# Reading a minibinder's interface with a terminase

The target is a Rhodobacterales terminase, possibly a single domain of it: MTALDPALHRFLGGLAVSLDPIARFRTTMGVEPRAFQRQLLSSTASHIILMASRQLGKSTAVACVAWDGFLRGLTVVVITPTEKQAKEFLLRVKEFRDADPFAPRDIQFLKTEVSAANHKGRILAMPATDSARGFTADILCLDEAALIADDDIAAVLPLRRKVTGRLLVTSTPMWKDGDFYRWWTGPNDFEKILGHFRDCGDPELIAAIEKERDVISSQRFAREYDCIFAGGGDPLVSHATLMRATNNTEQALVL

The starting binder has 64 residues: MSEAEKLDKALDKLVAKAKEQNSKKVFKRTAEMFIERVEDPEVKKFLKEVYKKGKKKLEEKFAQ

Here is the predicted structure of the unmutated complex.
């Protein structure tokens, strides 16, 4: 099996990567997925809510899910707060396409869409407007959902295919209000995934993030990294008081 | 372990993964696209036989 042996290994290896989103992530990114990314990639739940610290690769894991869905012939719709974020999401999908030798040859990356003439799969990424009319999503993803207004979320939820469609809701936290907060904290059937930076398994990254306490406000750190919702229904006075006391302590740092 | 047994085990593992992930169509599409892109006729013929074995195992696994 001299000439045949390398071909066999590439064939079996290609199947392994195509069948396993975790193997796909590893191959594309050159690193093992973090625990929360692995939980997302292996989940079969119909409703998932993911809260993660900034800079841990939340959007990369979601892009892997989207690419896997595309290869399965599914329609994936990703809703973001802004057009810029939708474009950035599609760039992450492109990384997975570029690393995939079995991608359909006729793929087009358009402004808001990934499609191919001879393949059923489609990925749409767009801001939370009604521009997604006429599509039914096999996977509906609300990316940075804490930044999407409830009325805009309500307008796009019907895009999800009934019965078999999946809903994936991802964000850092914001205020103690809105659909992301209510879904994270309330009784429901969502699978909850938490990606906190202290649990990421990278001591250098953990230390770098902890140093952000010296540069940004404690309120901003809590939202962006600590996965802590900010006060929202009561007292800006209480929040403002706590932030003032914290800032006075932090003023002793340098400023 | 013979080369045939190693291949059989490798295919069983891939089929089990496809069942776990409900990815029958991905298995077939990937295998067929890989084989289509092979230029060497002898290699292509060999891989078609490997795929035939894998496809049989795949259909049996999903029928249960």

The binder's three helices cover a hydrophobic helical stretch of the target, including L8, F11, L15 and L19. Nearby lie the target's R72 and its loop from P101 to R105. Every structure and binding effect here is inferred by computation, and none has been measured.

## 1. A31W

A31, in the binder's second helix, rests against target F11. What does tryptophan do to predicted binding?

It impairs it severely. W31 also reaches target L15, but binder T30 and R29 lose hydrogen bonds, suggesting that the large ring pushes its neighbours out of place.

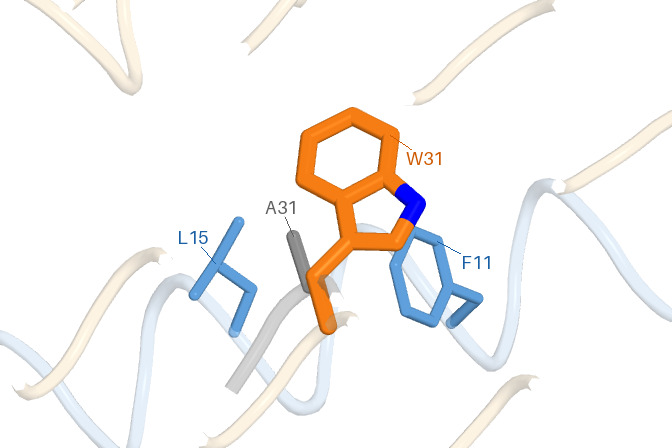
A31W beside target F11 and L15, with the old side chain gray, the new one orange and target residues blue. Throughout, dashed lines are the polar contacts of just the one model drawn; the description keeps to bonds found in a majority of the models.

## 2. F27Y

Binder F27 lies against target L15 and L19. Would tyrosine hold more firmly?

Yes, in the prediction, and F27Y joins the running best. The ring keeps the same partners, while binder V26 reaches target L71 and binder E36 pairs with target R105. A small shift in seating may be responsible.

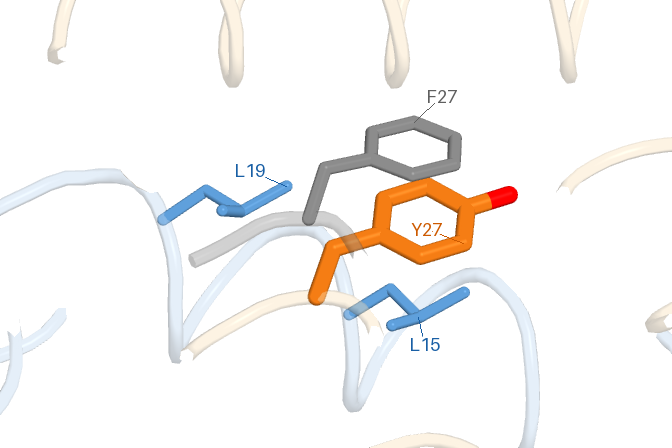
F27Y with target L15 and L19.

## 3. M33S

M33, further along the second helix, leans on target F102. How does predicted affinity change with serine?

It falls. Serine only grazes F102, and hydrogen bonds gained elsewhere apparently cannot replace methionine's hydrophobic contact.

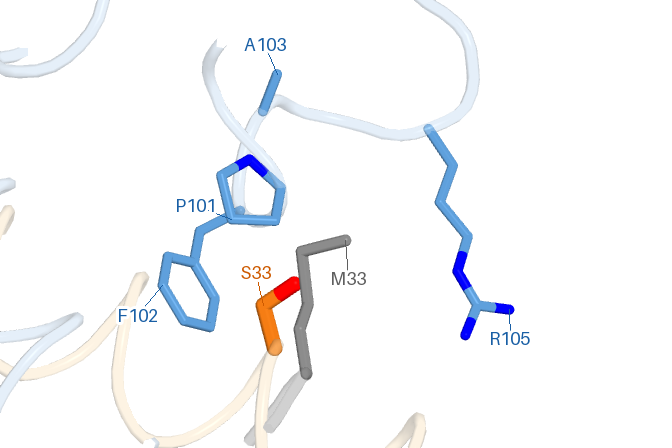
M33S near target P101, F102, A103 and R105.

## 4. A10L/Y27W/F34M

Binder A10 skims target L12, Y27 meets target L15 and L19, and F34 meets target R10, F11 and F102. How does modelled binding fare when all three change?

It is greatly impaired. L10 engages target L12, W27 keeps its partners, and M34 trades target R10 for G14. Binder V26 leaves target L19, hinting at crowding, but no single mutation can be blamed.

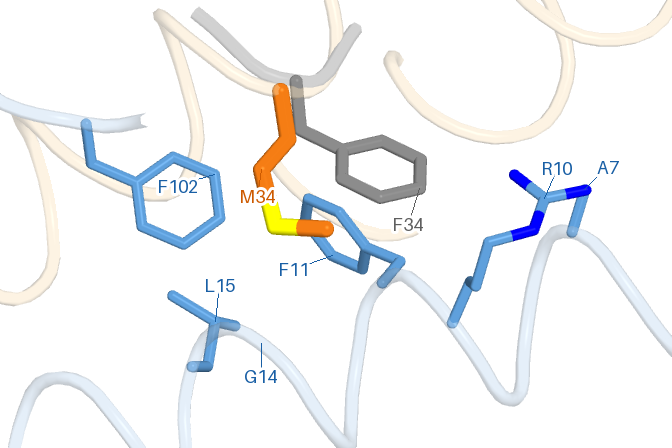
F34M among target residues including R10, F11, G14 and F102.

## 5. R29N

Binder R29 lies along target P104 and hydrogen-bonds to target H119. Would asparagine tighten the predicted grip?

No, it loosens it. N29 only brushes target L71 and H119, probably being too short to do arginine's work.

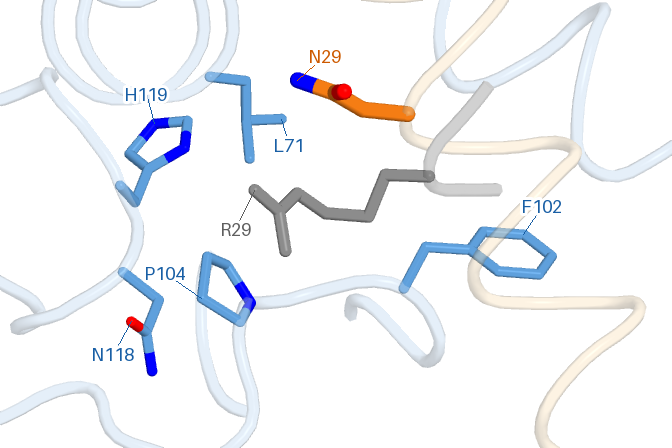
R29N near target L71, F102, P104 and H119.

## 6. A18I/K25N/Y27R

Binder A18 touches target L19, K25 sits near the similarly charged target K120, and Y27 covers target L15 and L19. Where do these mutations take predicted affinity?

Steeply down, and the model cannot place the binder reliably. Putting arginine's charge against leucines is a plausible cause, though untested alone.

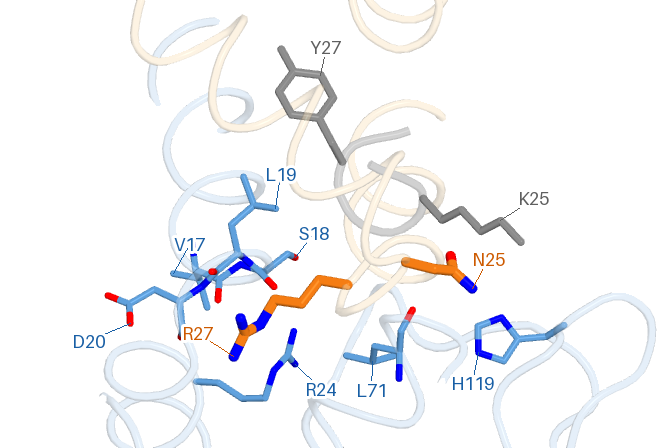
Y27R and K25N laid onto the earlier pose, near target S18, L19, D20 and L71.

## 7. E42L

E42, in the binder's third helix, hardly reaches target L4. What is the predicted effect of leucine?

Binding is essentially unchanged, so the running best stays. L42 is just as marginal, and a hydrophobic side chain presumably earns little without a surface to cover.

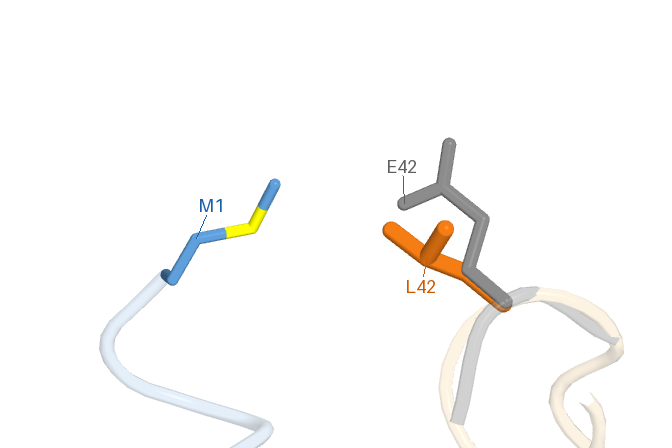
E42L with target M1.

## 8. L11F

L11, in the binder's first helix, makes only glancing contact with target L12. Would phenylalanine hold on more firmly?

No, the predicted hold is much weaker. The ring reaches target F11 and L12, but binder L14 loses target L12. The added bulk may disturb an already close fit.

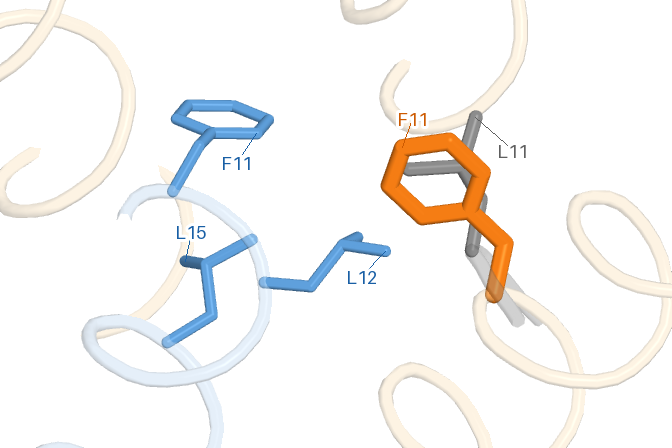
Binder L11F facing target F11, L12 and L15.

## 9. M33K

Binder M33 still rests on target F102. What happens to predicted affinity with lysine, another long side chain?

It drops. K33 finds no lasting partner on the target. Taken with serine, this suggests that the position needs hydrophobic character as well as length.

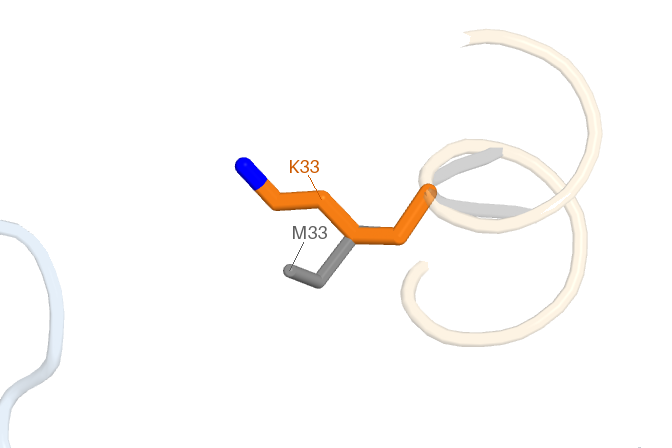
M33K, with the old binder laid onto the new pose and no target residue close enough to draw.

## 10. R29H

Binder R29 spans target P104 and H119. How does histidine affect computed binding?

It impairs it. H29 keeps P104 and bonds to the backbone of target F102, but gives up H119, and binder M33 slips off F102. As with asparagine, arginine's reach seems to be missed.

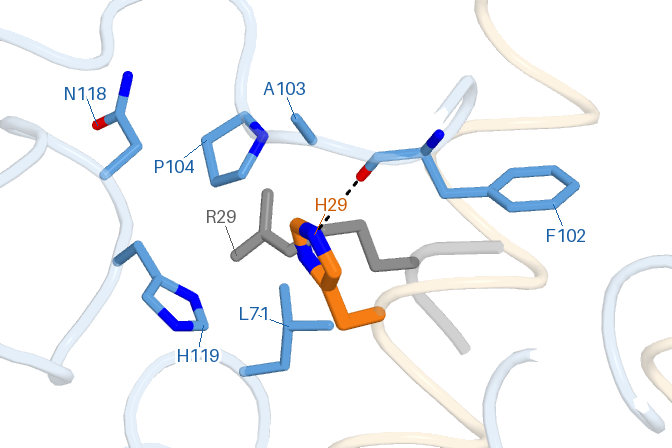
R29H near target F102, P104 and H119.

## 11. V26A

Binder V26 nestles among target S18, L19, L71 and R72. Would the smaller alanine give a firmer hold?

No, a far weaker one is predicted. Only the R72 contact survives, so removing valine's branches probably leaves a hollow in the interface.

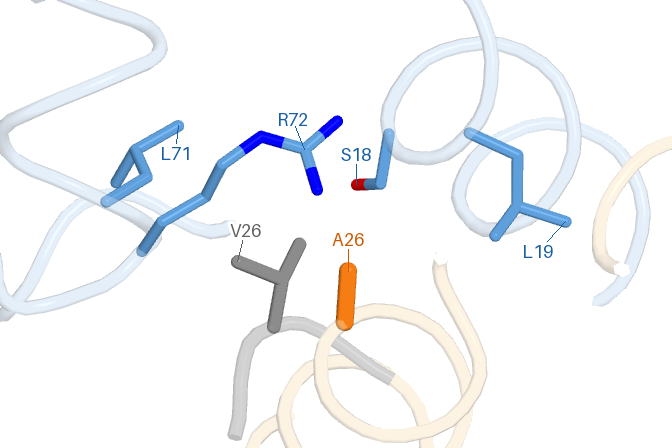
V26A among target S18, L19, L71 and R72.

## 12. Q21R

Q21, at the end of the binder's first helix, makes a backbone hydrogen bond with target R72. Which way does arginine move predicted affinity?

Upward, and Q21R is carried forward. R21 keeps that bond, lies against target P21 and forms a salt bridge with target D68. These gains appear to outweigh repulsion from the positive R72.

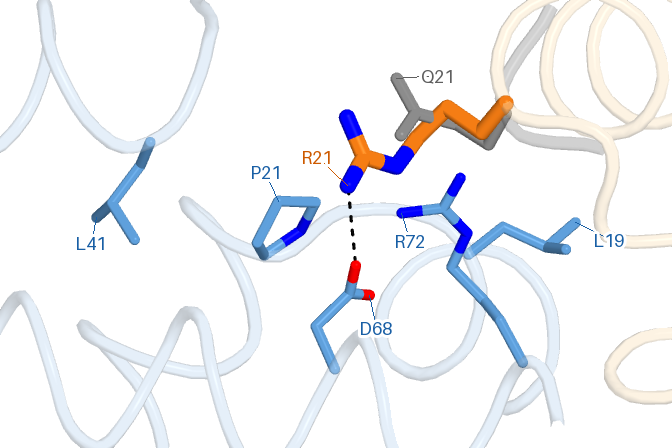
Binder Q21R with target P21, D68 and R72.

## 13. F34I

Binder F34 contacts target R10, F11 and F102. What does isoleucine mean for predicted binding?

Little changes, and F34 is retained. I34 loses R10 but keeps both target phenylalanines, suggesting that hydrophobic contact with them matters more than having a ring.

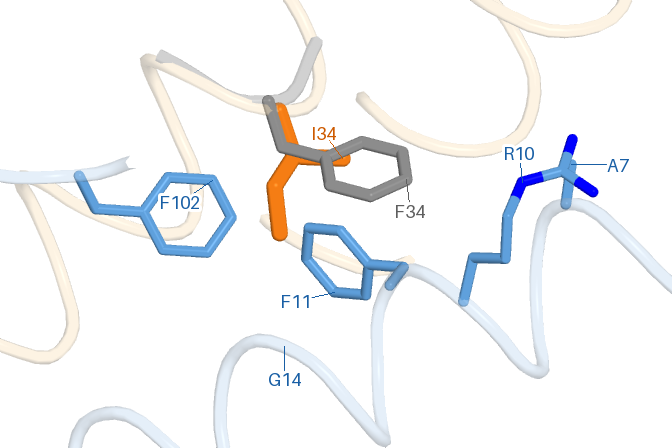
F34I near target R10, F11 and F102.

## 14. K25A/V26T/M33E

Binder K25 has no consistent partner, V26 sits between target L19 and L71, and M33 touches target F102. Would this combination grip more firmly?

No, less firmly, the model predicts. A25 makes no lasting contact, T26 hydrogen-bonds to the backbone of target L71 and R72, and E33 swaps F102 for a salt bridge with target R105. Polar gains may not repay lost hydrophobic contact, though the mutations cannot be separated.

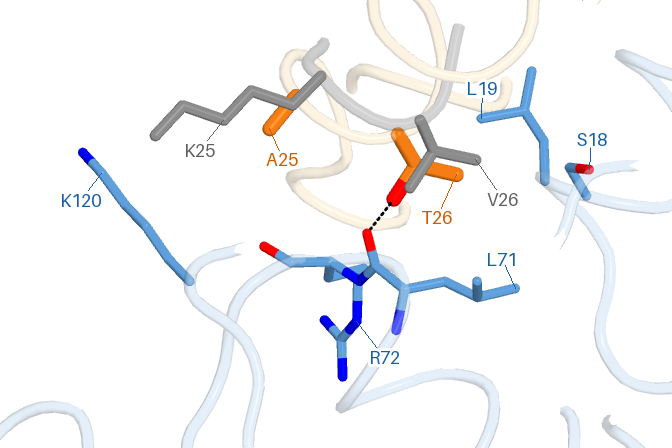
V26T and K25A near target L19, L71, R72 and K120.

## 15. R21K/S23A/L47W

Binder R21 pairs with target D68, S23 skirts target L19 and R72, and L47, in the third helix, meets target L8 and F11. How does predicted affinity respond?

It falls sharply, and no dependable arrangement of the complex emerges. Tryptophan may be too large at 47, but the other mutations could contribute.

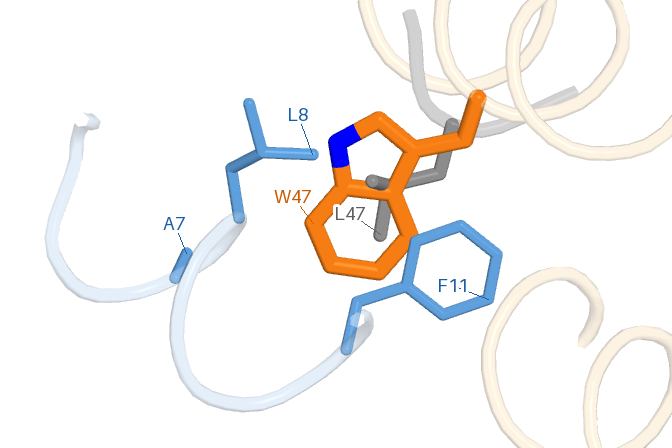
L47W beside target A7, L8 and F11.

## 16. F34Y

Binder F34 again lies among target R10, F11 and F102. What does adding a hydroxyl do to modelled binding?

It impairs it. Y34 loses R10, but so did isoleucine without penalty. More likely the hydroxyl unsettles the neighbours, since binder M33 leaves F102 and binder T30 loses its hydrogen bond to target S18.

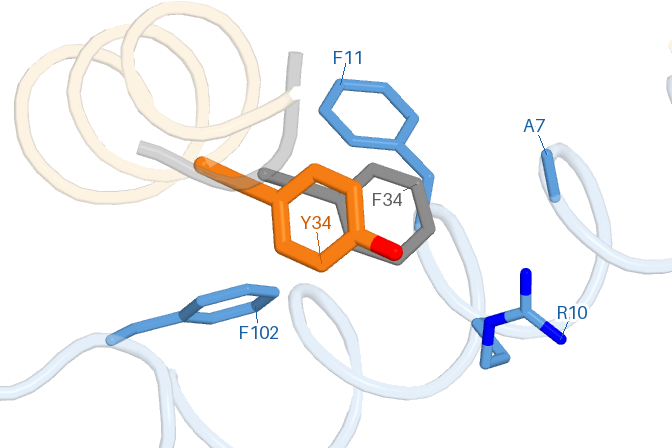
F34Y near target A7, R10, F11 and F102.

## 17. L14D/Y27F/V50A

Binder L14 touches target L12, L15, A16 and L19. Binder Y27 shares L15 and L19, while V50 meets target L8 and F11. Would these replacements hold more firmly?

No, the predicted hold is far weaker, and the binder's placement becomes uncertain. Burying aspartate among leucines is the chief suspect, although shrinking V50 could also cost contact.

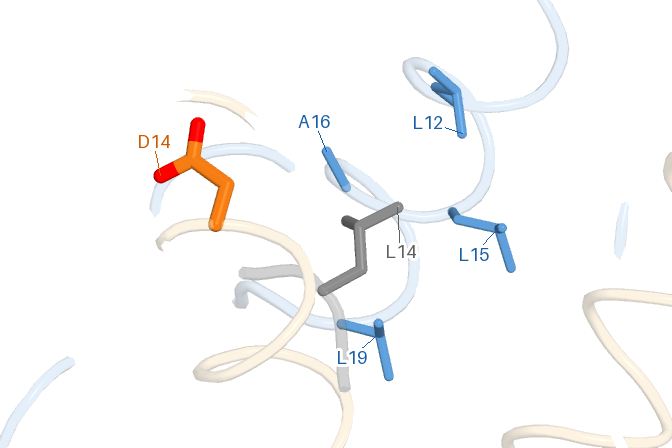
L14D laid onto the earlier pose, with target L12, L15, A16 and L19.

## 18. K25P/V26I/Y27F

Binder K25 lacks a stable partner, V26 contacts target S18, L19, L71 and R72, and Y27 covers target L15 and L19. What becomes of predicted affinity?

It rises, and all three mutations are kept. P25, near the start of its helix where proline is often tolerated, touches target R72. I26 keeps valine's partners and may fill the space better, while F27 retains both leucines. The credit belongs to the set, especially since tyrosine earlier outperformed phenylalanine at 27.

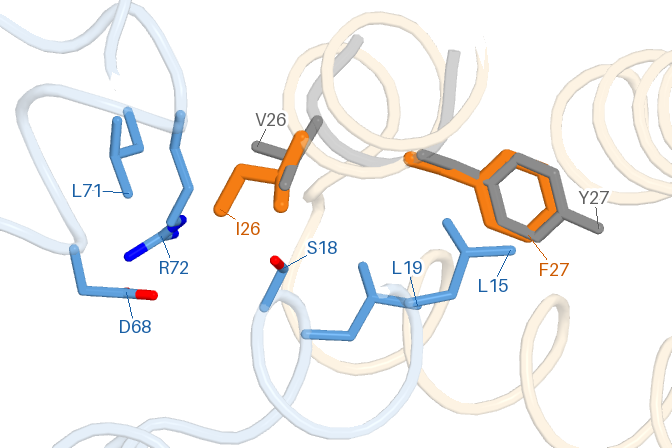
V26I and Y27F among target L15, S18, L19, L71 and R72.

## What this target wants

The best design overall carries Q21R/K25P/V26I, with position 27 back at phenylalanine. It is predicted to bind far better than the start, through a confidently modelled interface.

Its sequence is: MSEAEKLDKALDKLVAKAKERNSKPIFKRTAEMFIERVEDPEVKKFLKEVYKKGKKKLEEKFAQ

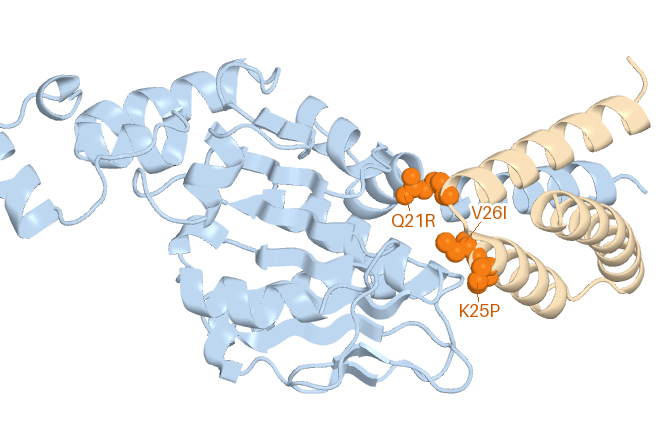
The final complex, with the target pale blue, the binder pale orange and side chains that differ from the start as orange spheres.

The predictions favor a closely fitted hydrophobic core. Binder L14 and phenylalanine or tyrosine at 27 cover target L15 and L19, while valine or isoleucine at 26 fills the space beside target L71. Binder L47 and V50 cover target L8 and F11, although their replacements were tried only in combinations. Near target F102, the binder does best with methionine at 33 and phenylalanine or isoleucine at 34.

At the rim, the predictions favor long side chains with specific partners: arginine at binder position 21 for target D68, and arginine at 29 for target P104 and H119.

They argue against large rings at binder positions 11 and 31, shrinking 26 or 29, polar residues at 33, tyrosine at 34 and, more tentatively, charges on the leucine patch. Extra contacts alone do not guarantee better predicted binding, because a side chain must also leave its neighbours well seated.